Antibody changes against a NifU domain-containing protein

The target, a NifU domain-containing protein from Bacillota: MTLSIREQIEKVLEKDVRPSLAEHQGDVVIVDYADHILRIRLTGQCSGCPSAQLTTEELISAKVREAIEDVHDVILVSGVSDTLIAQAKAILRERHTQR

The starting antibody Fv: VH: EVQLVESGGGVVQPGRSLRLSCAASEFTFSKAFMHWVRQAPGKGLEWVALIGFRGKNKYYADSVKGRFTISRDNSKNTLYLQMNSLRAEDTAVYYCARSMVSFPSLFLHMDVWGQGTTVTVSS VL: EIVMTQSPAFMSATPGDKVNISCKASQDILHQVNWYQQKPGEAAIFIIQEASKLNPGISPRFSGSGYGTDFTLTINNIESEDAAYYFCLQIFMLPLTFGGGTKVEIK

The two are predicted to dock like this:
């Protein structure tokens, strides 16, 4: 019991998920883990195939929740959301410098 | 050996409702994404709806959004399609189909289809 | 949504012919096309996955090719039992969309 929950999740992803994603030139990153909810993002070719993102999210959820009781839900954070966050941060930064 | 059997089709008037069922056997139903596909008389195939493993993620064609609801009961190995506010253009044979999704097979191949159930919407 | 334009809509073939059916996507869908065979009054049969992978149990007379937007189903040495409707399906993004279909008749 020396591994944190974050480390346990990473071990599951490395063992049961990443080998299959690599076959499609893809990968997965942990965005965060809080309040029993794991947020992930798909990268590489997996992020370029919208239908595969849907199935991959549900497969990762099944693998992680089966292995780690503390994880209650897994949510895919889309690349569009990341882009909108970056754009919003840039707008806010620009407004503050114009004061 | 894998079987999907649709039921619940019939003749109904426009504006009425109908509920289709699809009974699954000889595979692990809870590990399949499930689809409804329809084919109007003398026409091509149209994808209608998709539901994920747990029944939380649901997706619809624009032609049926707001009128149709896909659902599943994994304890009964059964897929459903609730069709409300039916229109003449909903007249079709309705098929259920499965996609077995597991690593490394990530894609929505509809590899097994049922024989279909006929819905006729007519005055 | 992604439009799949299938051609021809109809063809007649003689036993032993080589038949090509075209499917064109309205945008790049990588290799994410499946092909189906449907005989009258029956459910569709899955014949080609991911543009070119022959499904187990399907005759090796069937083959598929293409990447990006242009895809082809080929039937070599066509036989009378191959008379059917053939459909492409893109599985790249929702909504999933089928081609308009090709009716193949055998003389």
């Amino acid at each position: 019991m020396t591994l944190s929950i974050r480390e346990q999740i990473e071990k599951v992803l490395e063992k049961d998920v990443r080998p299959s994603l690599a076959e499609h030139q893809g990968d997965v990153v942990i965005v965060d883990y809080a309040d029993h909810i794991l947020r992930i993002r798909l990268t590489g070719q997996c992020s370029g195939c919208p239908s595969a993102q849907l199935t991959t999210e549900e497969l990762i959820s099944a693998k992680v929740r089966e292995a780690i009781e503390d994880v209650h839900d897994v949510i895919l954070v889309s690349g569009v959301s990341d882009t909108l966050i970056a754009q919003a941060k840039a707008i806010l930064r620009e407004r503050h410098t114009q004061r | 050996e894998v079987q999907l059997v649709e039921s619940g089709g019939g003749v109904v008037q426009p504006g009425r409702s109908l509920r289709l069922s699809c009974a699954a056997s000889e595979f692990t139903f809870s590990k399949a994404f499930m689809h409804w596909v329809r084919q109007a008389p003398g026409k091509g195939l149209e994808w209608v709806a998709l539901i994920g493993f747990r029944g939380k993620n649901k997706y619809y064609a624009d032609s049926v959004k707001g009128r149709f609801t896909i659902s599943r009961d994994n304890s009964k190995n059964t897929l459903y399609l609730q069709m409300n506010s039916l229109r003449a253009e909903d007249t079709a044979v309705y098929y259920c189909a499965r996609s077995m999704v597991s690593f490394p097979s990530l894609f929505l191949h509809m590899d097994v289809w049922g024989q279909g159930t006929t819905v006729t919407v007519s005055s | 949504e992604i439009v799949m334009t299938q051609s021809p809509a109809f063809m007649s073939a003689t036993p032993g012919d080589k038949v090509n059916i075209s499917c064109k996507a309205s945008q790049d869908i990588l290799h994410q096309v499946n092909w189906y065979q449907q005989k009258p009054g029956e459910a569709a049969i899955f014949i080609i996955q991911e543009a070119s992978k022959l499904n187990p149990g399907i005759s090796p007379r069937f083959s598929g090719s293409g990447y990006g937007t242009d895809f082809t189903l080929t039937i070599n040495n066509i036989e009378s039992e191959d008379a059917a409707y053939y459909f492409c399906l893109q599985i790249f993004m929702l909504p999933l969309t089928f081609g308009g279909g090709t009716k193949v008749e055998i003389k």

The site was mostly helical, with target residues 48 to 65 at its center, 16 to 24 on one flank, and H72 and D73 at the edge. Antibody residues are marked HC (heavy chain) or LC (light chain) and numbered sequentially along each chain; unmarked residues belong to the target. At the start, CDR-H1 and CDR-H2 gathered around E58, CDR-H3 reached from T55 and L59 across to V17 and H24, and CDR-L3 lay against P50 and S51. All structures and binding effects here were computed, not measured.

Step 1, HC F107L + LC Q32L + LC F92W, was predicted to be harmless, with no gain, so the starting design remained the incumbent. The smaller HC L107 in CDR-H3 let go of H24 and A52, while LC L32 only grazed C49, as glutamine had. LC W92 kept the packing on G48, C49 and P50, along with hydrogen bonds to S51 that use the antibody's backbone and need no particular side chain.

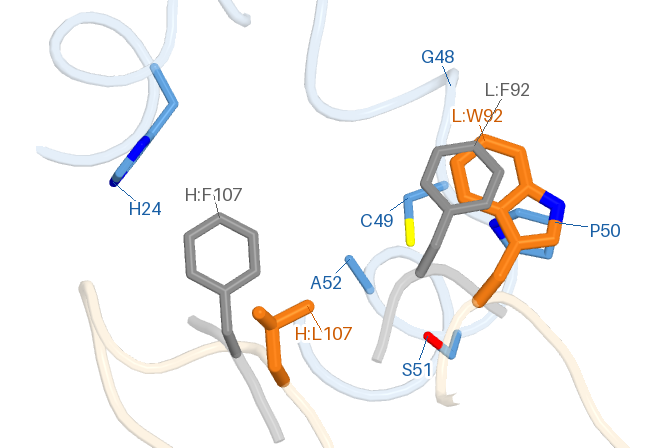
LC F92W and HC F107L are shown near H24, P50, S51 and A52, with old side chains gray, new ones orange and target residues blue. In every panel, a dashed line is a polar contact in that particular model; the text counts only contacts that most of the models share.

In step 2, HC F53N + HC S102D + HC P104L, computed binding went down. HC F53 in CDR-H2 had rested on E58 and L59 and bonded to E58 through its backbone; the small, polar asparagine hardly reached E58. In CDR-H3, HC L104 lost the backbone hydrogen bond to H24, though HC F103 gained one, and HC D102 stayed marginal. Uncovering hydrophobic L59 plausibly contributed.

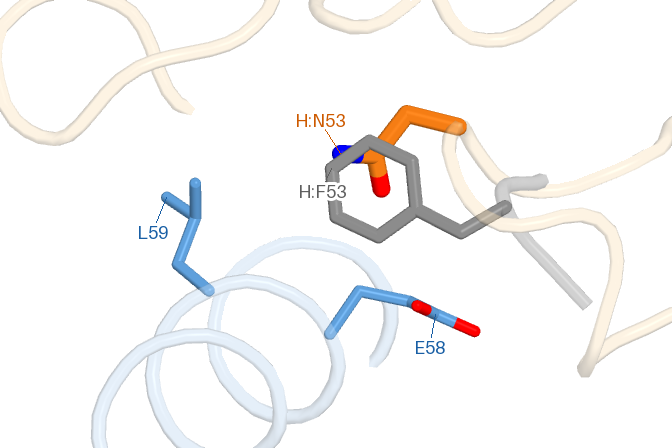
HC F53N is shown beside E58 and L59.

Step 3, HC G52T + HC F53I + HC L108P, was expected to hurt. Threonine added packing on E58, but isoleucine lost L59, and the hydrogen bonds to E58 from HC 53 and HC N57 both disappeared. HC P108 shifted from T55 to S51. More bulk around the glutamate may have been a poor trade for its polar partners.

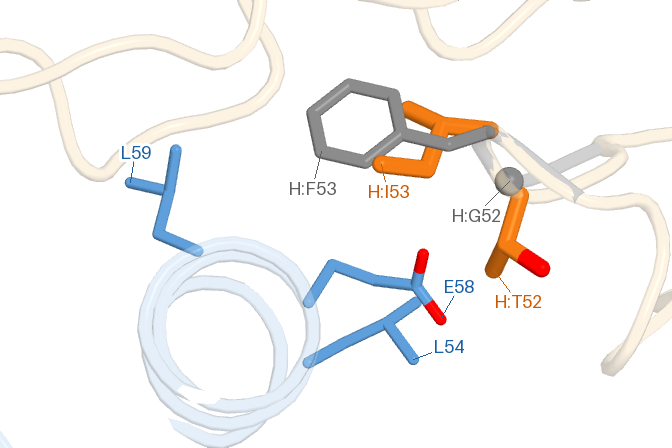
HC F53I and HC G52T appear with L54, E58 and L59.

For step 4, HC V101P + HC L106P, the predicted effect was positive, and this design became the incumbent. HC P101 kept T55 but left L59. HC P106 traded packing on H24 for A52 and retained its backbone bond to T55, while HC F103 gained I60. Proline restricts backbone motion, so the pair may have held CDR-H3 in a shape that seated this phenylalanine better.

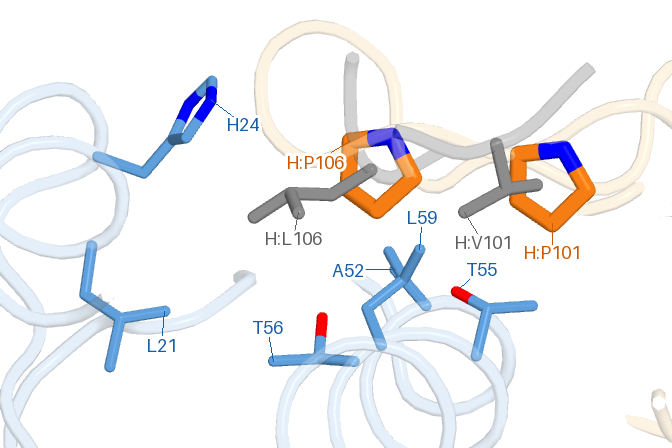
HC L106P and HC V101P are drawn with H24, A52, T55 and L59.

Step 5, HC F103W + HC L108F + LC L94P, was predicted to be tolerated but did not displace the incumbent. Tryptophan kept S20, L59 and I60, exchanging V17 and K63 for L21 and T56. HC F108 spread onto S51 and L54 as LC P94 drew back from L54. Hydrophobic coverage seemed mainly to have been redistributed.

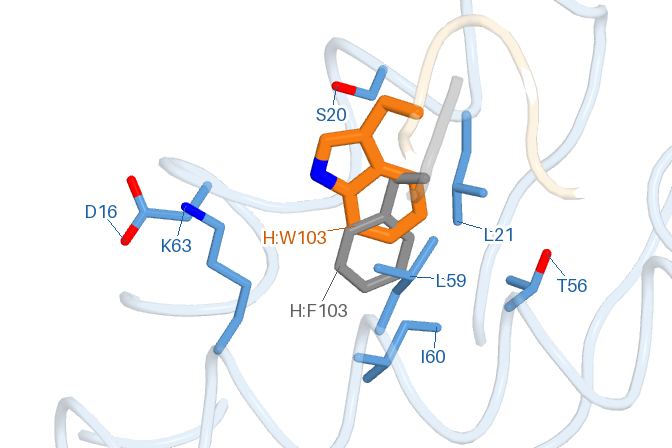
HC F103W is shown among S20, L21, L59 and I60, with the old binder laid onto the new pose.

With step 6, HC F53W + HC F103Y + HC L108M, computed binding went down sharply. HC W53 added A62 and HC M108 added S51 and L54, but HC Y103 lost V17, I60 and K63. A hydroxyl may be unwelcome in that largely nonpolar patch, although tyrosine was not tested alone.

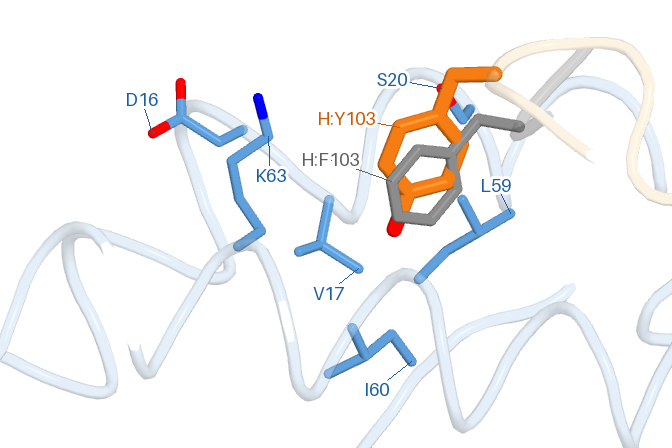
HC F103Y appears with V17, S20, L59, I60 and K63.

Step 7, HC F53L + HC F107K, was predicted to be harmful. Leucine preserved the backbone bond to E58 but not the ring's packing on E58 and L59. Lysine still lay against A52, though HC P106 no longer did. Either the missing ring at HC 53 or a charge beside nonpolar A52 could have been responsible.

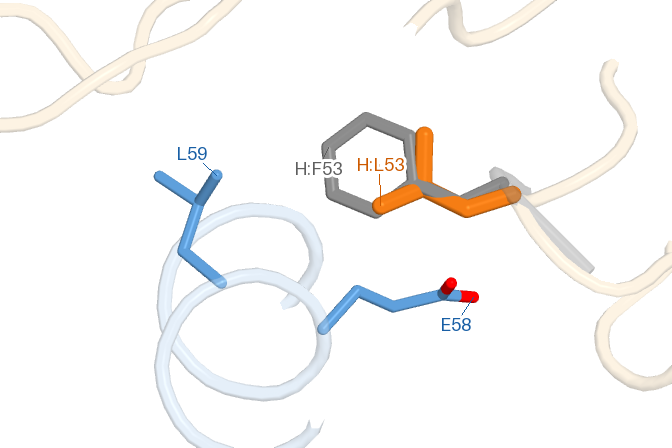
HC F53L is drawn next to E58 and L59.

The predicted effect of step 8, HC P101Q + HC P104R + HC L108Y, was negative. Glutamine formed a hydrogen bond to T55, and tyrosine formed one to the S51 backbone while leaving T55. Arginine lost the backbone bond to H24. Removing two prolines may have loosened CDR-H3 more than the new bonds could repay.

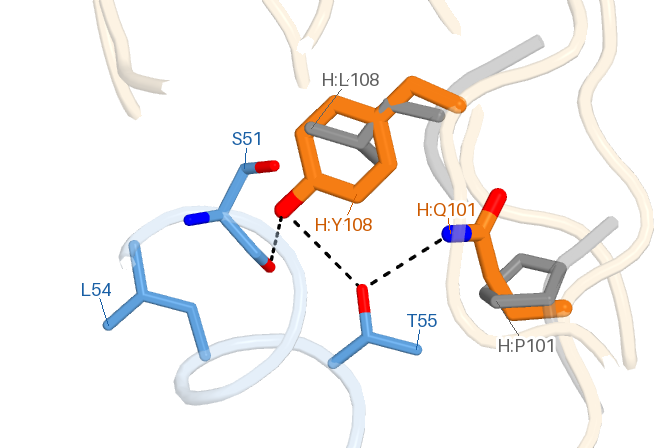
HC L108Y and HC P101Q are shown with S51, L54 and T55.

Step 9, HC F107K + LC L94F, lowered computed binding. LC F94 added S51 to its contact with L54, but HC K107 came away from A52, and CDR-H3 lost its backbone bonds to H24 and T55. Together with step 7, this cast suspicion on the lysine without isolating it.

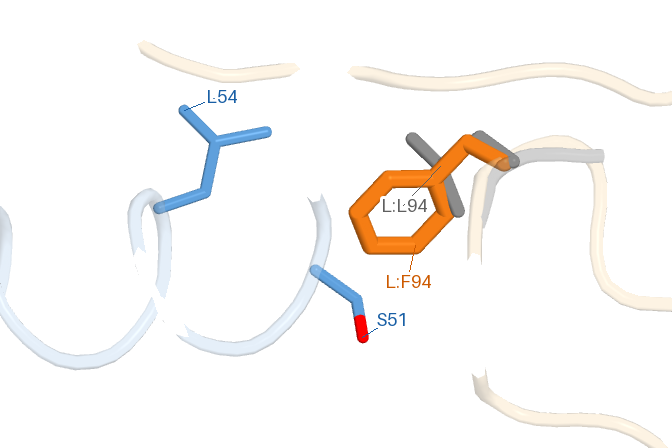
LC L94F is shown beside S51 and L54, with the old binder superimposed on the new pose.

Step 10, HC K56Q + HC Y59W, left computed binding about level, and the incumbent stayed. In CDR-H2, HC K56 had formed a salt bridge with D73, which glutamine only brushed. Tryptophan covered L54 as tyrosine had. The bridge appeared dispensable, perhaps because HC R54 also paired with D73.

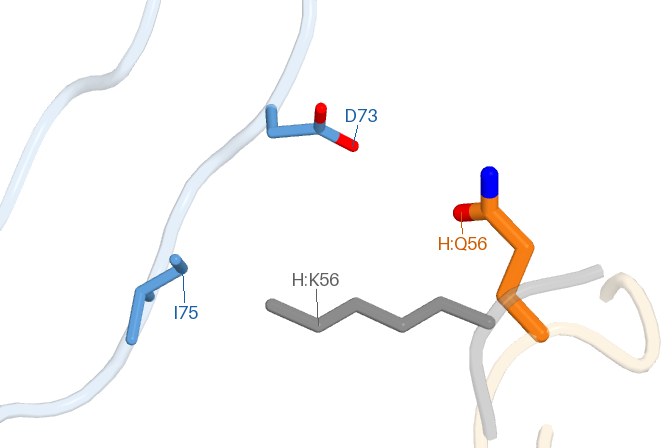
HC K56Q appears with D73 and I75.

Step 11, HC F33H + HC G52N, was predicted to be severely damaging. Histidine in CDR-H1 kept T55 but left E58, against which the new asparagine now pressed. HC Y59 gained a hydrogen bond to E58, but HC F53 lost its own, and HC R54 lost the D73 salt bridge. A side chain in place of glycine may have pushed CDR-H2 out of position.

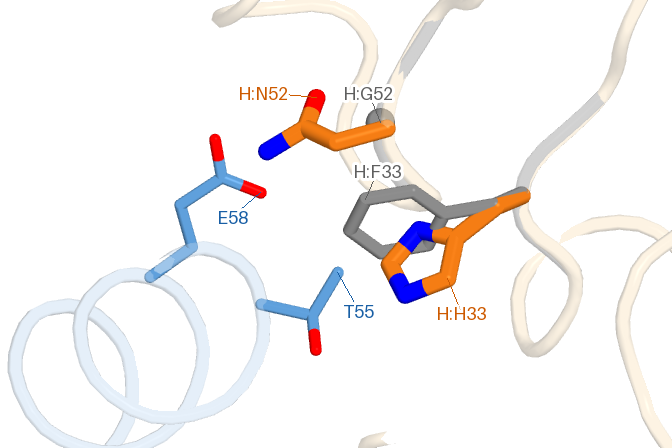
HC F33H and HC G52N are drawn with T55 and E58, with the old binder laid onto the new pose.

Step 12, HC F103Q + LC F92E, was expected to hurt. Glutamine held only S20, giving up V17, L59, I60 and K63. LC E92 preserved the contacts with C49, P50 and S51 and added a salt bridge to K89. The loss of hydrophobic packing at HC 103 was therefore the likelier cause.

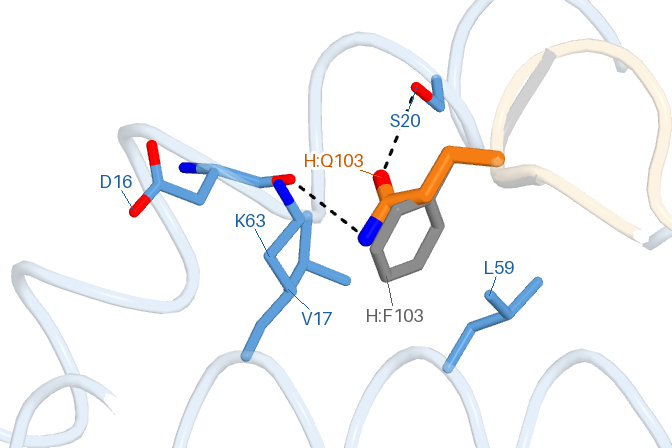
HC F103Q is shown near V17, S20, L59 and K63, with the old binder overlaid on the new pose.

For step 13, HC G52Y + HC R54K + HC L108N, the predicted effect was strongly negative. The variant could not be placed reliably on the target, so no new contacts could be read. Crowding at E58, removal of the arginine that paired with D73, and a polar replacement for the leucine on T55 were all possible causes.

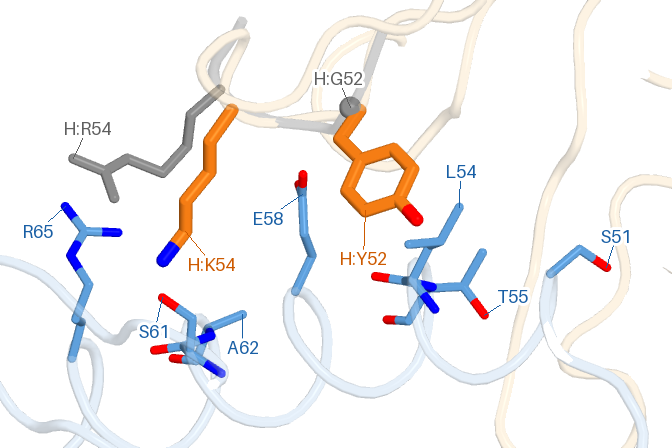
HC R54K and HC G52Y appear near E58, A62 and R65, with the variant laid onto the earlier design's pose.

In step 14, HC F33I + HC P104D + HC S105N, computed binding went up, and all three changes passed into a new incumbent. Isoleucine kept T55 and released E58. Aspartate retained the backbone bond to H24 despite sitting near the like-charged E23, and HC 105 made no lasting contact before or after. HC R54 gained a hydrogen bond to the H72 backbone, while HC P106 left A52 and LC L94 left L54. These contacts did not clearly explain the gain.

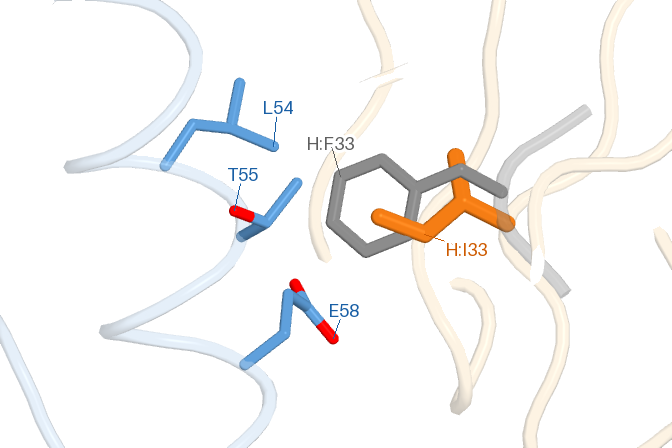
HC F33I is drawn with L54, T55 and E58.

Step 15, HC G52S + HC F53L + HC P106Y, was predicted to be damaging. Serine packed against E58 and tyrosine reached H24 and A52, but leucine lost L59. The added contacts apparently did not offset the cost of giving up the glycine, the aromatic ring at HC 53 or the proline.

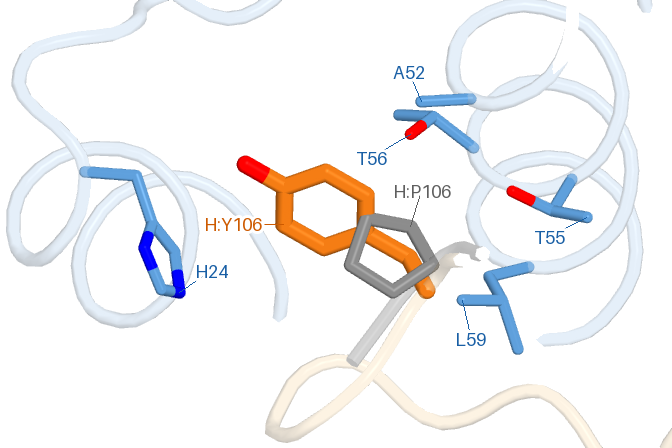
HC P106Y is shown near H24, A52 and T55, with the old binder superimposed on the new pose.

Step 16, HC M100V + HC S102T, had a neutral predicted effect and was not carried forward. Neither residue at HC 100 engaged the target steadily, and threonine skimmed L59 as serine had. This was consistent with mild changes at the margin of the interface.

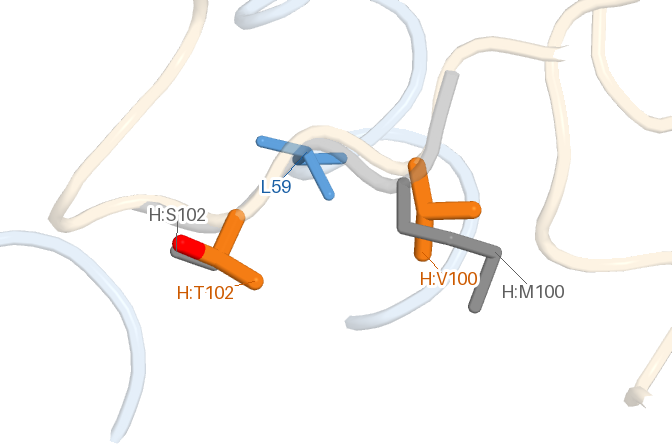
HC S102T and HC M100V appear with L59.

With step 17, HC R54W + HC D104N + HC F107L, computed binding went down. Tryptophan removed a like-charge pairing with R65 but forfeited the packing there, the H72 hydrogen bond and the D73 salt bridge. Asparagine removed the charge near E23 and kept the H24 bond, while leucine lost the packing on C49 and A52. Relieving repulsion seemed worth less than the contacts surrendered.

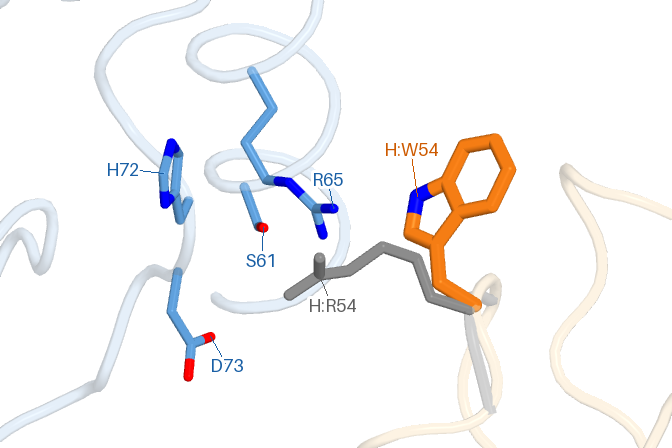
HC R54W is drawn among S61, R65, H72 and D73.

The best design overall came from step 14: VH: EVQLVESGGGVVQPGRSLRLSCAASEFTFSKAIMHWVRQAPGKGLEWVALIGFRGKNKYYADSVKGRFTISRDNSKNTLYLQMNSLRAEDTAVYYCARSMPSFDNPFLHMDVWGQGTTVTVSS VL: EIVMTQSPAFMSATPGDKVNISCKASQDILHQVNWYQQKPGEAAIFIIQEASKLNPGISPRFSGSGYGTDFTLTINNIESEDAAYYFCLQIFMLPLTFGGGTKVEIK

It carried HC F33I + HC V101P + HC P104D + HC S105N + HC L106P. Its predicted binding was far better than the starting design's, and its interface was modelled with moderate confidence.

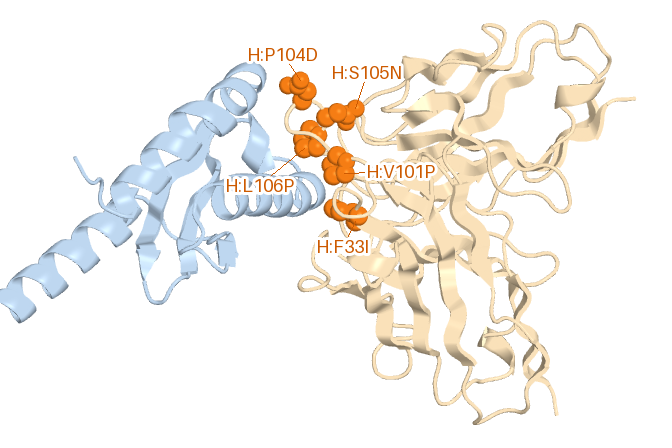
The whole final complex is shown with the target pale blue, the binder pale orange and side chains that differ from the start as orange spheres.

The predictions favored a large hydrophobic aromatic at HC 103 against V17, L59 and I60, phenylalanine at HC 53 over E58 and L59, glycine at HC 52, and arginine at HC 54 facing H72 and D73. Around T55 they favored nonpolar side chains: isoleucine at HC 33, prolines at HC 101 and HC 106, and leucine at HC 108, where phenylalanine was also tolerated. The best design kept backbone hydrogen bonds from CDR-H3 to H24 and T55 and from LC I91 and LC F92 to S51. There was room to vary HC 56, HC 59, HC 100 and the aromatic at LC 92.

The predictions argued against adding a side chain at HC 52, replacing HC F53, putting tyrosine or glutamine at HC 103, or placing lysine at HC 107. Because every step combined changes, each of these preferences remained an inference about the individual position.